# Designing a minibinder against PurS

The target was the bacterial phosphoribosylformylglycinamidine synthase subunit PurS.

Target sequence: MMVTVTFCSFALSLFCFSPMKYIAEIDIMPQKEILDPQGKAVKLGLHNLHMDTIDNVRIGKHIRLEVEADSEVQARETVDSACRQLLANLIMEEYSFSLHTA

Starting binder sequence: GSPREKFEKYTKAYDLAKKYLKKAQELKKEGKKEEVLKAIEEFKRKLKEILEDDELEEEVLESYEKVFERLKKQ

A model of the two together, with the target as the first chain:
């Protein structure tokens, strides 16, 4: 009886608190058809340093964040929503991300 | 200017574009067409101040005008 109650409490605690921590690795880049002035500036600077074989420099940002979710599917939905609503400017940018467990 | 100073200038231009495009998109969703046009004109003015007739100024302006035209069509 006591052991059974303790086991049920432990199992219930795991089930009721199934929070998973996911790490999202997010890349945000200017859309391919849009001029990237940051990349143009970098290219000019590298050519001034005599690295003339470098071309098509594109500059973006990498965002790493944690999210608690009940499943990988839910974590993916949360991260995608964050990208669409805040992290990326979808008029000028595109994004991609991957998830892994913390 | 130095290559680092040019990079900072173009970084400011890119950040300005993102700020104003987001503002214009939100204003468009609210049906505020006159305010969208005002935001676009303010962006162009500030962008010219940042670029100060740099060699890429016209190319950058032309590229962003295409982006604003897409925004207005949505």
């Amino acid at each position: 009886m006591m052991v059974t109650v303790t086991f049920c409490s432990f199992a219930l605690s795991l089930f009721c608190f199934s929070p998973m921590k996911y790490i999202a690795e997010i890349d945000i880049m200017p859309q391919k058809e849009i001029l990237d002035p940051q990349g143009k500036a970098v290219k000019l600077g590298l050519h001034n340093l005599h690295m003339d074989t470098i071309d098509n420099v594109r500059i973006g940002k990498h965002i790493r964040l944690e999210v608690e979710a009940d499943s990988e599917v839910q974590a993916r939905e949360t991260v995608d929503s964050a990208c669409r609503q805040l992290l990326a400017n979808l008029i000028m940018e595109e994004y991609s991300f991957s998830l892994h467990t913390a | 200017g130095s290559p680092r100073e040019k990079f900072e200038k173009y970084t400011k231009a890119y950040d300005l574009a993102k700020k104003y495009l987001k503002k214009a998109q939100e204003l468009k969703k609210e049906g505020k067409k006159e305010e969208v046009l005002k935001a676009i004109e303010e962006f162009k003015r500030k962008l010219k101040e940042i670029l100060e007739d740099d060699e890429l100024e016209e190319e950058v302006l032309e590229s962003y005008e295409k982006v604003f035209e897409r925004l207005k069509k949505q």

All structures and outcomes below were predicted by computation, and none was tested experimentally.

## Trial 1

Compared with the parent sequence (the best design so far, initially the starting binder), the variant carrying E to K at position 26 and D to P at position 53 showed essentially unchanged predicted affinity. Neither position, in binder helix 1 and a loop respectively, held steady contact with the target before or after. Contacts shifted elsewhere without net benefit, and neither swap was kept.

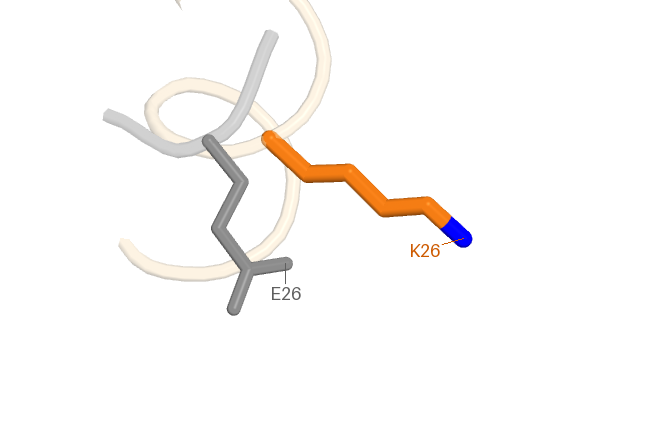
E to K at binder position 26, with the old side chain gray and the new one orange; target residues, blue in these close-ups, are too distant to appear here. Here and below, any dashes link polar atoms that lie close in one sampled model; a bond that most other predictions lack is treated as absent in the text.

## Trial 2

Swapping T to S at position 11 and Y to F at position 64 left predicted affinity about the same. In helix 1, serine retained a hydroxyl and the hydrogen bond to target Q38. In helix 3, F64 kept tyrosine's contact with target M92 and also reached I34. Both conservative swaps appeared tolerable, but neither was adopted.

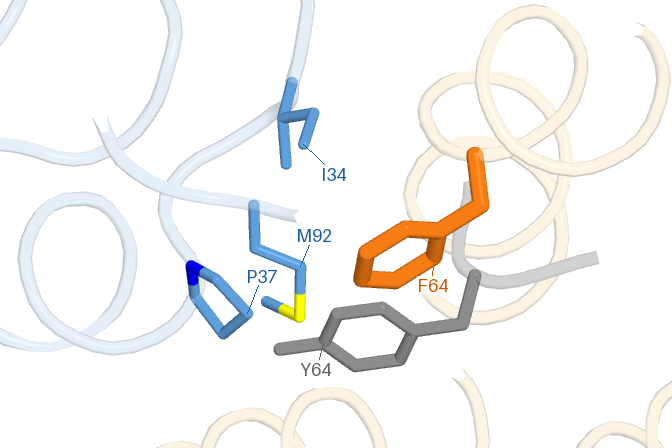
Y to F at binder position 64, with target I34, P37 and M92.

## Trial 3

Predicted binding strength with Y to I at position 14 and R to K at position 70 seemed level with the parent sequence. Binder Y14, in helix 1, had lain against target P30, P37, Q38, M92 and E93, hydrogen-bonding to E93. Binder R70, in helix 3, had made polar contacts with target Q31, E33 and the I91 backbone. The variant could not be placed reliably, so its new contacts were unknown and the parent sequence stayed.

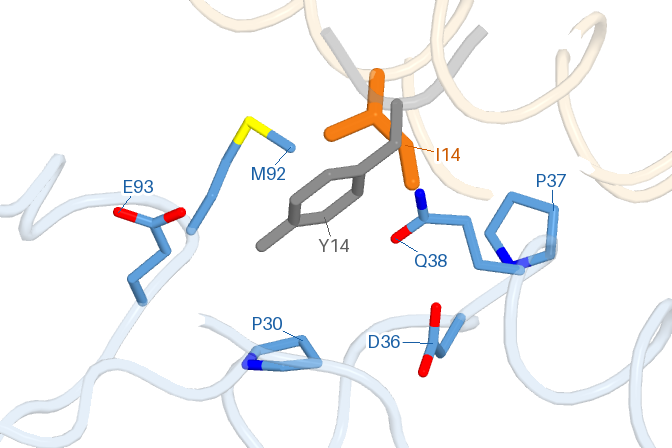
Y to I at binder position 14, with target P30, D36, P37, Q38, M92 and E93.

## Trial 4

Following Y to M at position 14 and K to N at position 18, the target was predicted to be bound about as well as before. Binder M14 touched only target P37 and Q38. Neutral N18, also in helix 1, kept target M92 but lost lysine's salt bridge to E93 and backbone hydrogen bond with N89. Removing the positive charge near target K61, together with new helix 3 contacts, may have compensated. Neither swap was kept.

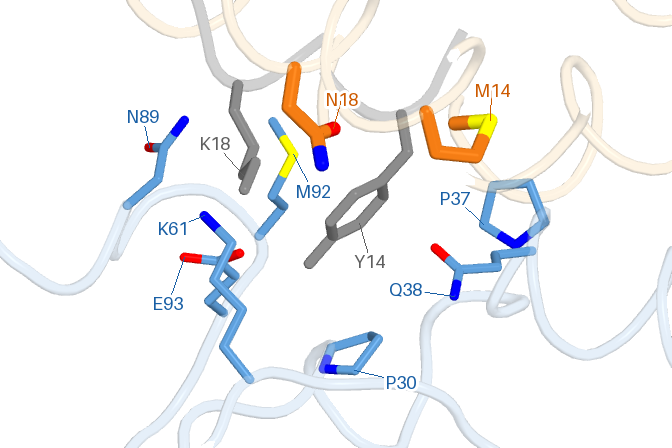
Y to M at binder position 14 and K to N at position 18, with target residues including P37, Q38, M92 and E93.

## Trial 5

Relative to the parent sequence, the binder carrying A to E at position 17 and L to Y at position 21 lost predicted affinity. In helix 1, A17 had touched target M92, and L21 had touched I91 and M92. No trustworthy arrangement emerged for the variant, which was discarded. A charge or a bulky ring may have suited this hydrophobic patch poorly.

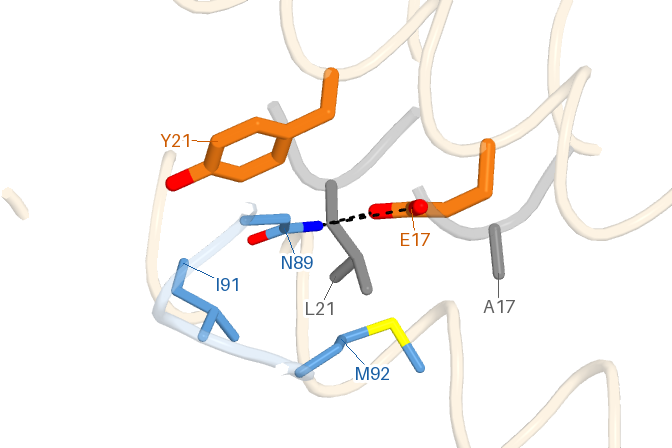
A to E at binder position 17 and L to Y at position 21, with target N89, I91 and M92.

## Trial 6

Swapping F to L at position 7 and R to K at position 70 kept predicted affinity roughly unchanged. In helix 1, leucine covered target Q38, A41 and V42 as phenylalanine had, suggesting that a ring was not essential. Binder K70 held none of arginine's contacts steadily, at no evident net cost. The parent sequence remained.

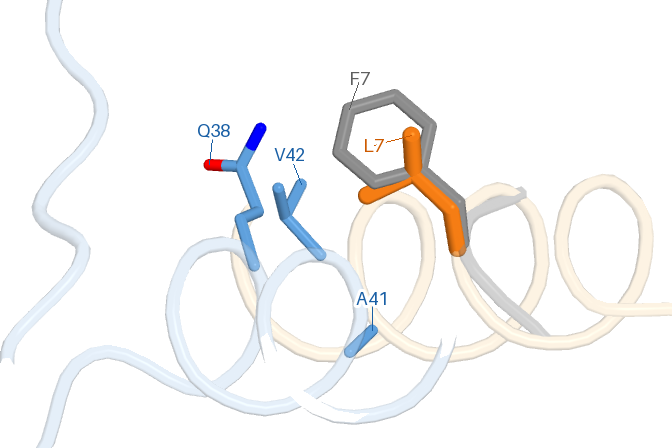
F to L at binder position 7, with target Q38, A41 and V42.

## Trial 7

With E to Q at position 55 and V to M at position 67, predicted binding strength seemed similar to that of the parent sequence. Binder E55, in a loop, had only grazed target L44, while V67 in helix 3 had rested against I34. The variant's placement was too uncertain to show how methionine fitted, and both swaps were dropped.

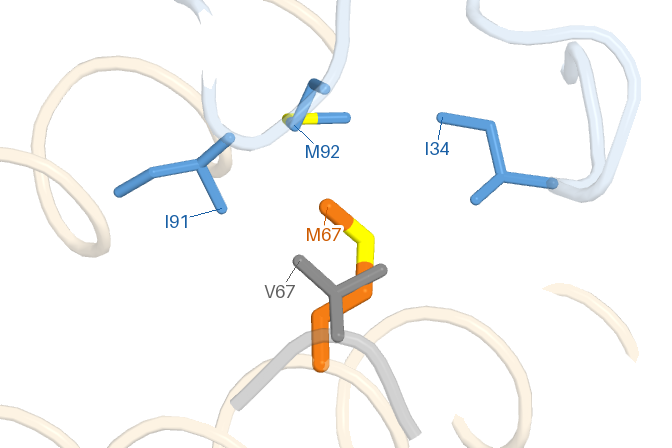
V to M at binder position 67, with target I34, I91 and M92.

## Trial 8

After K to Y at position 6 and E to N at position 59, the target was expected to be bound about equally well. Binder K6, in helix 1, had brushed target A41. Binder E59, in helix 3, had touched target L35 and formed a salt bridge with K40, which neutral asparagine cannot do. The modelled complex was unreliable and offered no explanation, and the parent sequence was retained.

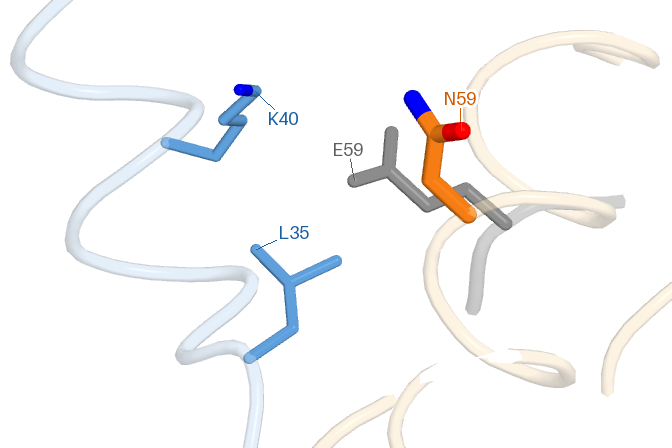
E to N at binder position 59, with target L35 and K40.

## Trial 9

Compared with the parent sequence, the binder carrying A to L at position 17 and K to R at position 18 showed a large gain in predicted affinity. Binder L17 met target M92 as alanine had, but offered more hydrophobic surface. Binder R18 kept the M92 contact and E93 salt bridge, despite the nearby positive charge of target K61. It also lay against E93 and hydrogen-bonded to the L87 backbone, while the backbone bond with N89 disappeared.

Fuller burial of target M92 and arginine's broader hydrogen-bonding group could both have helped, but their shares could not be separated. This variant became the parent sequence.

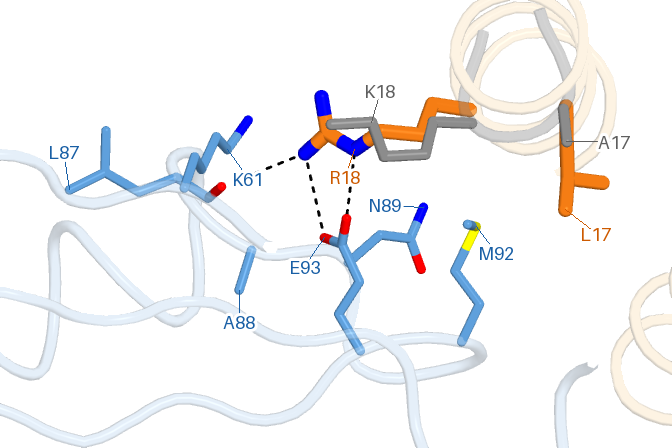
A to L at binder position 17 and K to R at position 18, with target K61, L87, A88, N89, M92 and E93.

## Trial 10

Swapping V to I at position 67 and L to A at position 71 lowered predicted affinity sharply. Both helix 3 positions kept their partners: target I34 and M92 for position 67, and I91 for position 71. Binder Y64 lost target I34. The contacts explained little of so large a drop, though alanine probably covered I91 less fully. The pair was rejected.

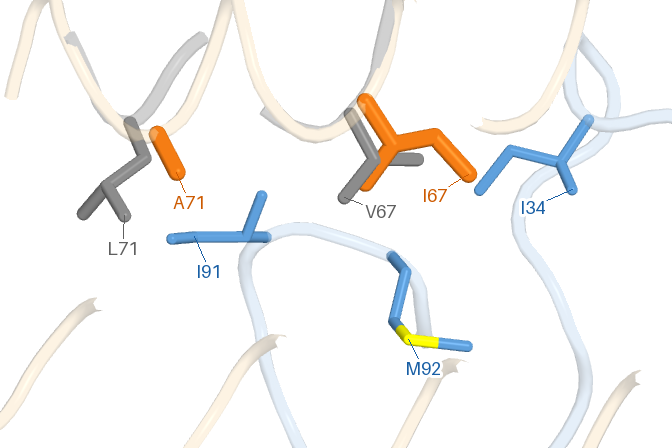
V to I at binder position 67 and L to A at position 71, with target I34, I91 and M92.

## Trial 11

Predicted binding strength with E to G at position 59 and V to Q at position 67 seemed far lower than for the parent sequence. Position 59 only skimmed target L35 before and after. Binder Q67 kept target I34 but lost M92, and binder L21 and Q25 lost target N89. A polar amide among hydrophobic residues, or a helix-weakening glycine, may have been responsible. Neither was kept.

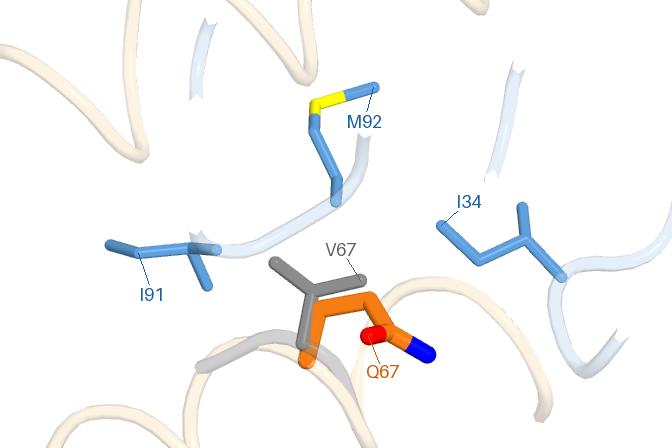
V to Q at binder position 67, with target I34, I91 and M92.

## Trial 12

Following L to F at position 17 and K to Q at position 22, the target was predicted to be bound much less well. Binder F17 still met target M92, and position 22 in helix 1 remained at the fringe of target N89. However, binder L21, V67 and R70 lost contact with target N89, M92 and I91, respectively. The ring may have crowded its neighbours, and the variant was set aside.

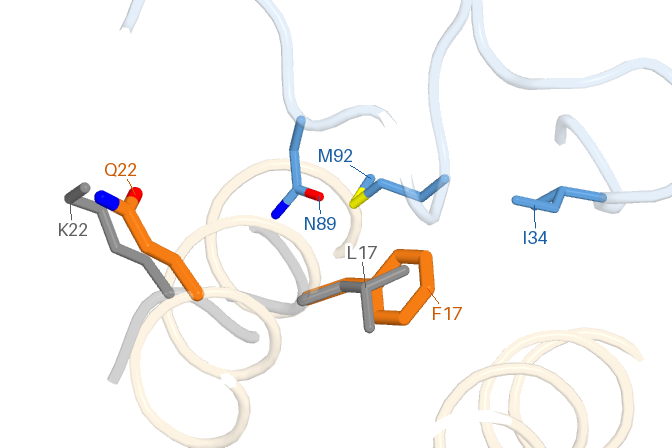
L to F at binder position 17 and K to Q at position 22, with target I34, N89 and M92.

## Trial 13

Against the parent sequence, the binder carrying D to G at position 53 and R to K at position 70 gained predicted affinity. Loop position 53 stayed clear of the target. Binder K70 preserved arginine's hydrogen bonds to target Q31 and the I91 backbone, still leaned on I91, and added a salt bridge to E33 that arginine lacked in this parent sequence.

Lysine had brought no gain in trials 3 and 6, so the benefit may have depended on the altered background or on glycine easing the loop. Both swaps were carried into the new parent sequence.

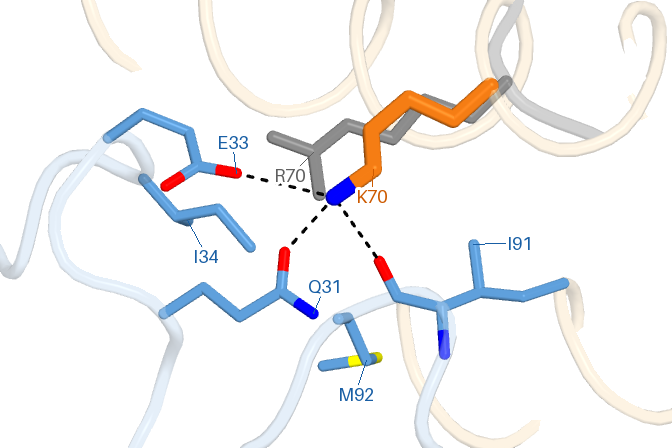
R to K at binder position 70, with target Q31, E33, I34, I91 and M92.

## Trial 14

Swapping Y to H at position 14 and K to L at position 22 lowered predicted affinity. Binder Y14 had contacted target P30, M92 and E93 and hydrogen-bonded to E93, whereas the shorter histidine only brushed Q38 and M92. Position 22 stayed marginal. Binder R18 also lost its hydrogen bond to target L87, suggesting that tyrosine helped position it. The swaps were discarded.

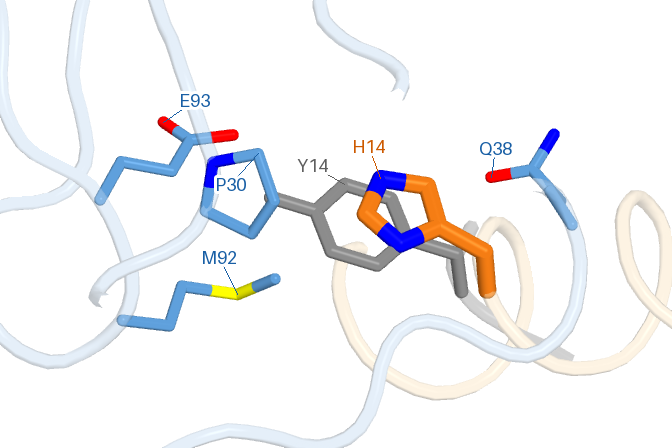
Y to H at binder position 14, with target P30, Q38, M92 and E93.

## Trial 15

With Y to F at position 10 and L to F at position 21, predicted binding strength seemed far below that of the parent sequence. In helix 1, F10 kept target P37 and Q38 but lost A41. Binder F21 retained target N89, I91 and M92, while nearby binder Q25 lost I91. As in trial 5, a ring at position 21 may have been too bulky, although the missing hydroxyl at position 10 could also have mattered. Neither swap was retained.

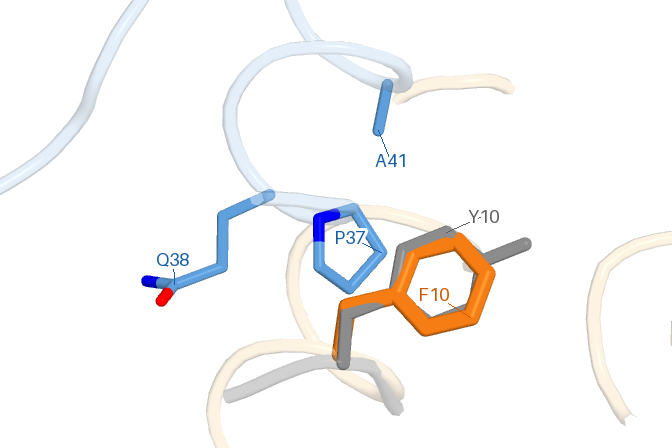
Y to F at binder position 10, with target P37, Q38 and A41.

## Trial 16

After Y to K at position 14 and K to E at position 22, the target was expected to be bound less well. Binder K14 traded tyrosine's contacts for hydrogen bonds to target Q38 and the I59 backbone, while E22 hardly reached N89. Binder R18 no longer lay against target M92 and E93. The new bonds apparently did not repay these losses, so the parent sequence stood.

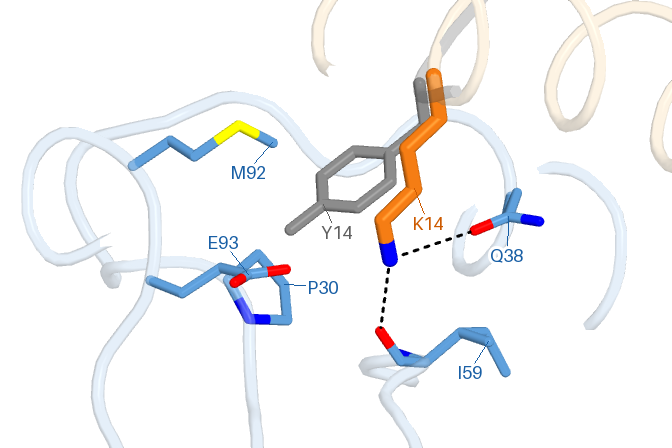
Y to K at binder position 14, with target P30, Q38, I59, M92 and E93.

## Trial 17

Compared with the parent sequence, the binder carrying F to T at position 7 and Q to Y at position 25 showed a large loss of predicted affinity. Binder F7 had covered target Q38, V42 and I59, but the small, polar threonine only grazed Q38 and A41. Further along helix 1, Y25 lost glutamine's hydrogen bond to target N89 and scarcely met I91. Either loss could have been costly, and both swaps were rejected.

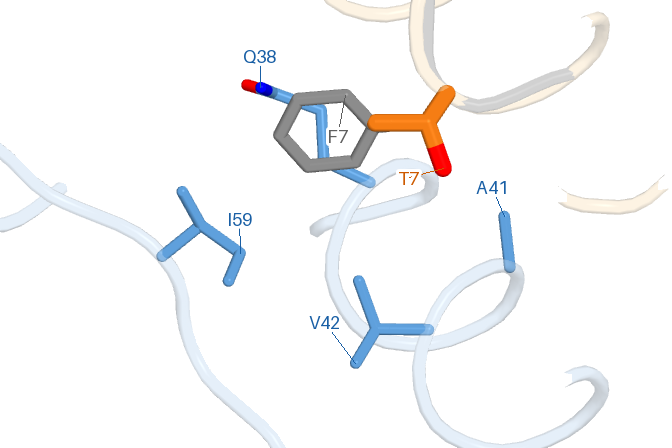
F to T at binder position 7, with target Q38, A41, V42 and I59.

## Trial 18

Swapping K to E at position 6 and L to M at position 71 reduced predicted affinity. Binder K6 had rested on target L44, probably through its long hydrocarbon stem, whereas E6 merely brushed A41. Binder M71 kept target I91. Elsewhere, binder P3 lost target L44, and binder L56 lost P37 and K40, suggesting a loosening at that end of the interface. The pair was dropped.

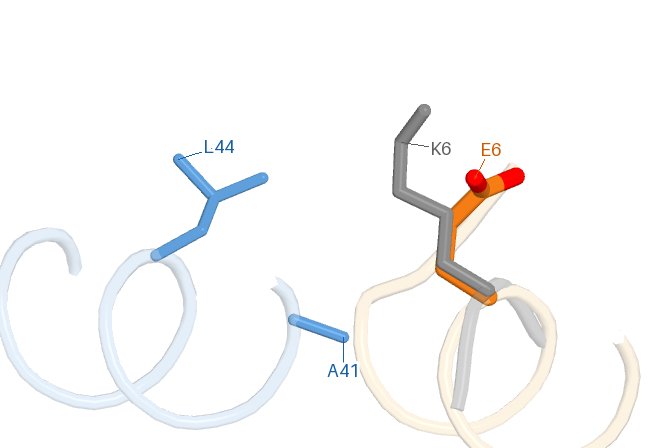
K to E at binder position 6, with target A41 and L44.

## Trial 19

Predicted binding strength with Y to F at position 14 and E to M at position 59 seemed lower than for the parent sequence. Binder M59 made fuller contact with target L35. Binder F14 kept target P30 and M92 but, lacking a hydroxyl, lost E93, and binder R18 again lost its bond to target L87. Tyrosine therefore appeared more important with R18 present than it had in trials 3 and 4, though it was never swapped alone. Neither swap was kept.

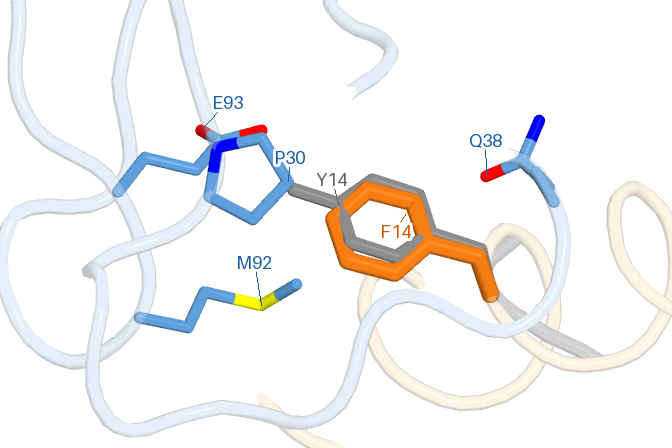
Y to F at binder position 14, with target P30, Q38, M92 and E93.

## What the predictions favored

The best design came from trial 13 and was predicted to bind far better than the starting binder, with a confidently modelled interface. It carried A to L at position 17, K to R at position 18, D to G at position 53 and R to K at position 70.

Final binder sequence: GSPREKFEKYTKAYDLLRKYLKKAQELKKEGKKEEVLKAIEEFKRKLKEILEGDELEEEVLESYEKVFEKLKKQ

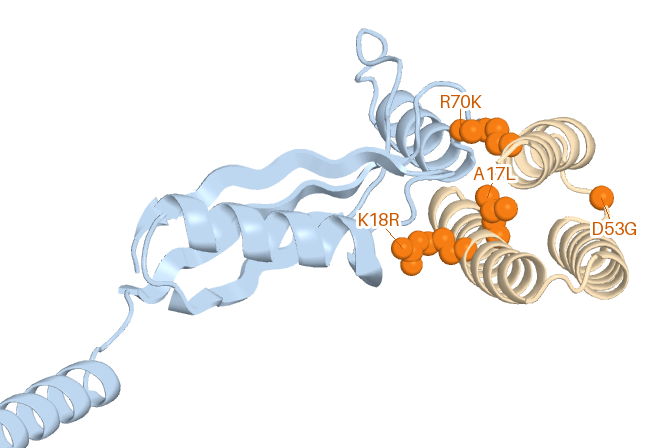
The final complex, with the target pale blue, the binder pale orange and side chains that differ from the start as orange spheres.

The predictions favored medium-sized aliphatic side chains around target I34, I91 and M92, supplied by binder L17, L21, V67 and L71. Beside this patch, they favored binder Y14 and R18 sharing target E93, with R18 also reaching the L87 backbone. Binder Q25 hydrogen-bonded to target N89, and binder K70 engaged target Q31, E33 and the I91 backbone. Against the target helix bearing P37 to L44, the preferred design placed a sizeable hydrophobic residue at position 7, tyrosine at 10, a small hydroxyl side chain at 11 and lysine at 6.

Because swaps came in pairs, the features to avoid remained inferences. The predictions disfavored variants with rings at binder positions 17 or 21, a charge at 17, polar residues at 7 or 67, alanine at 71, or a replacement for Y14 once R18 was present.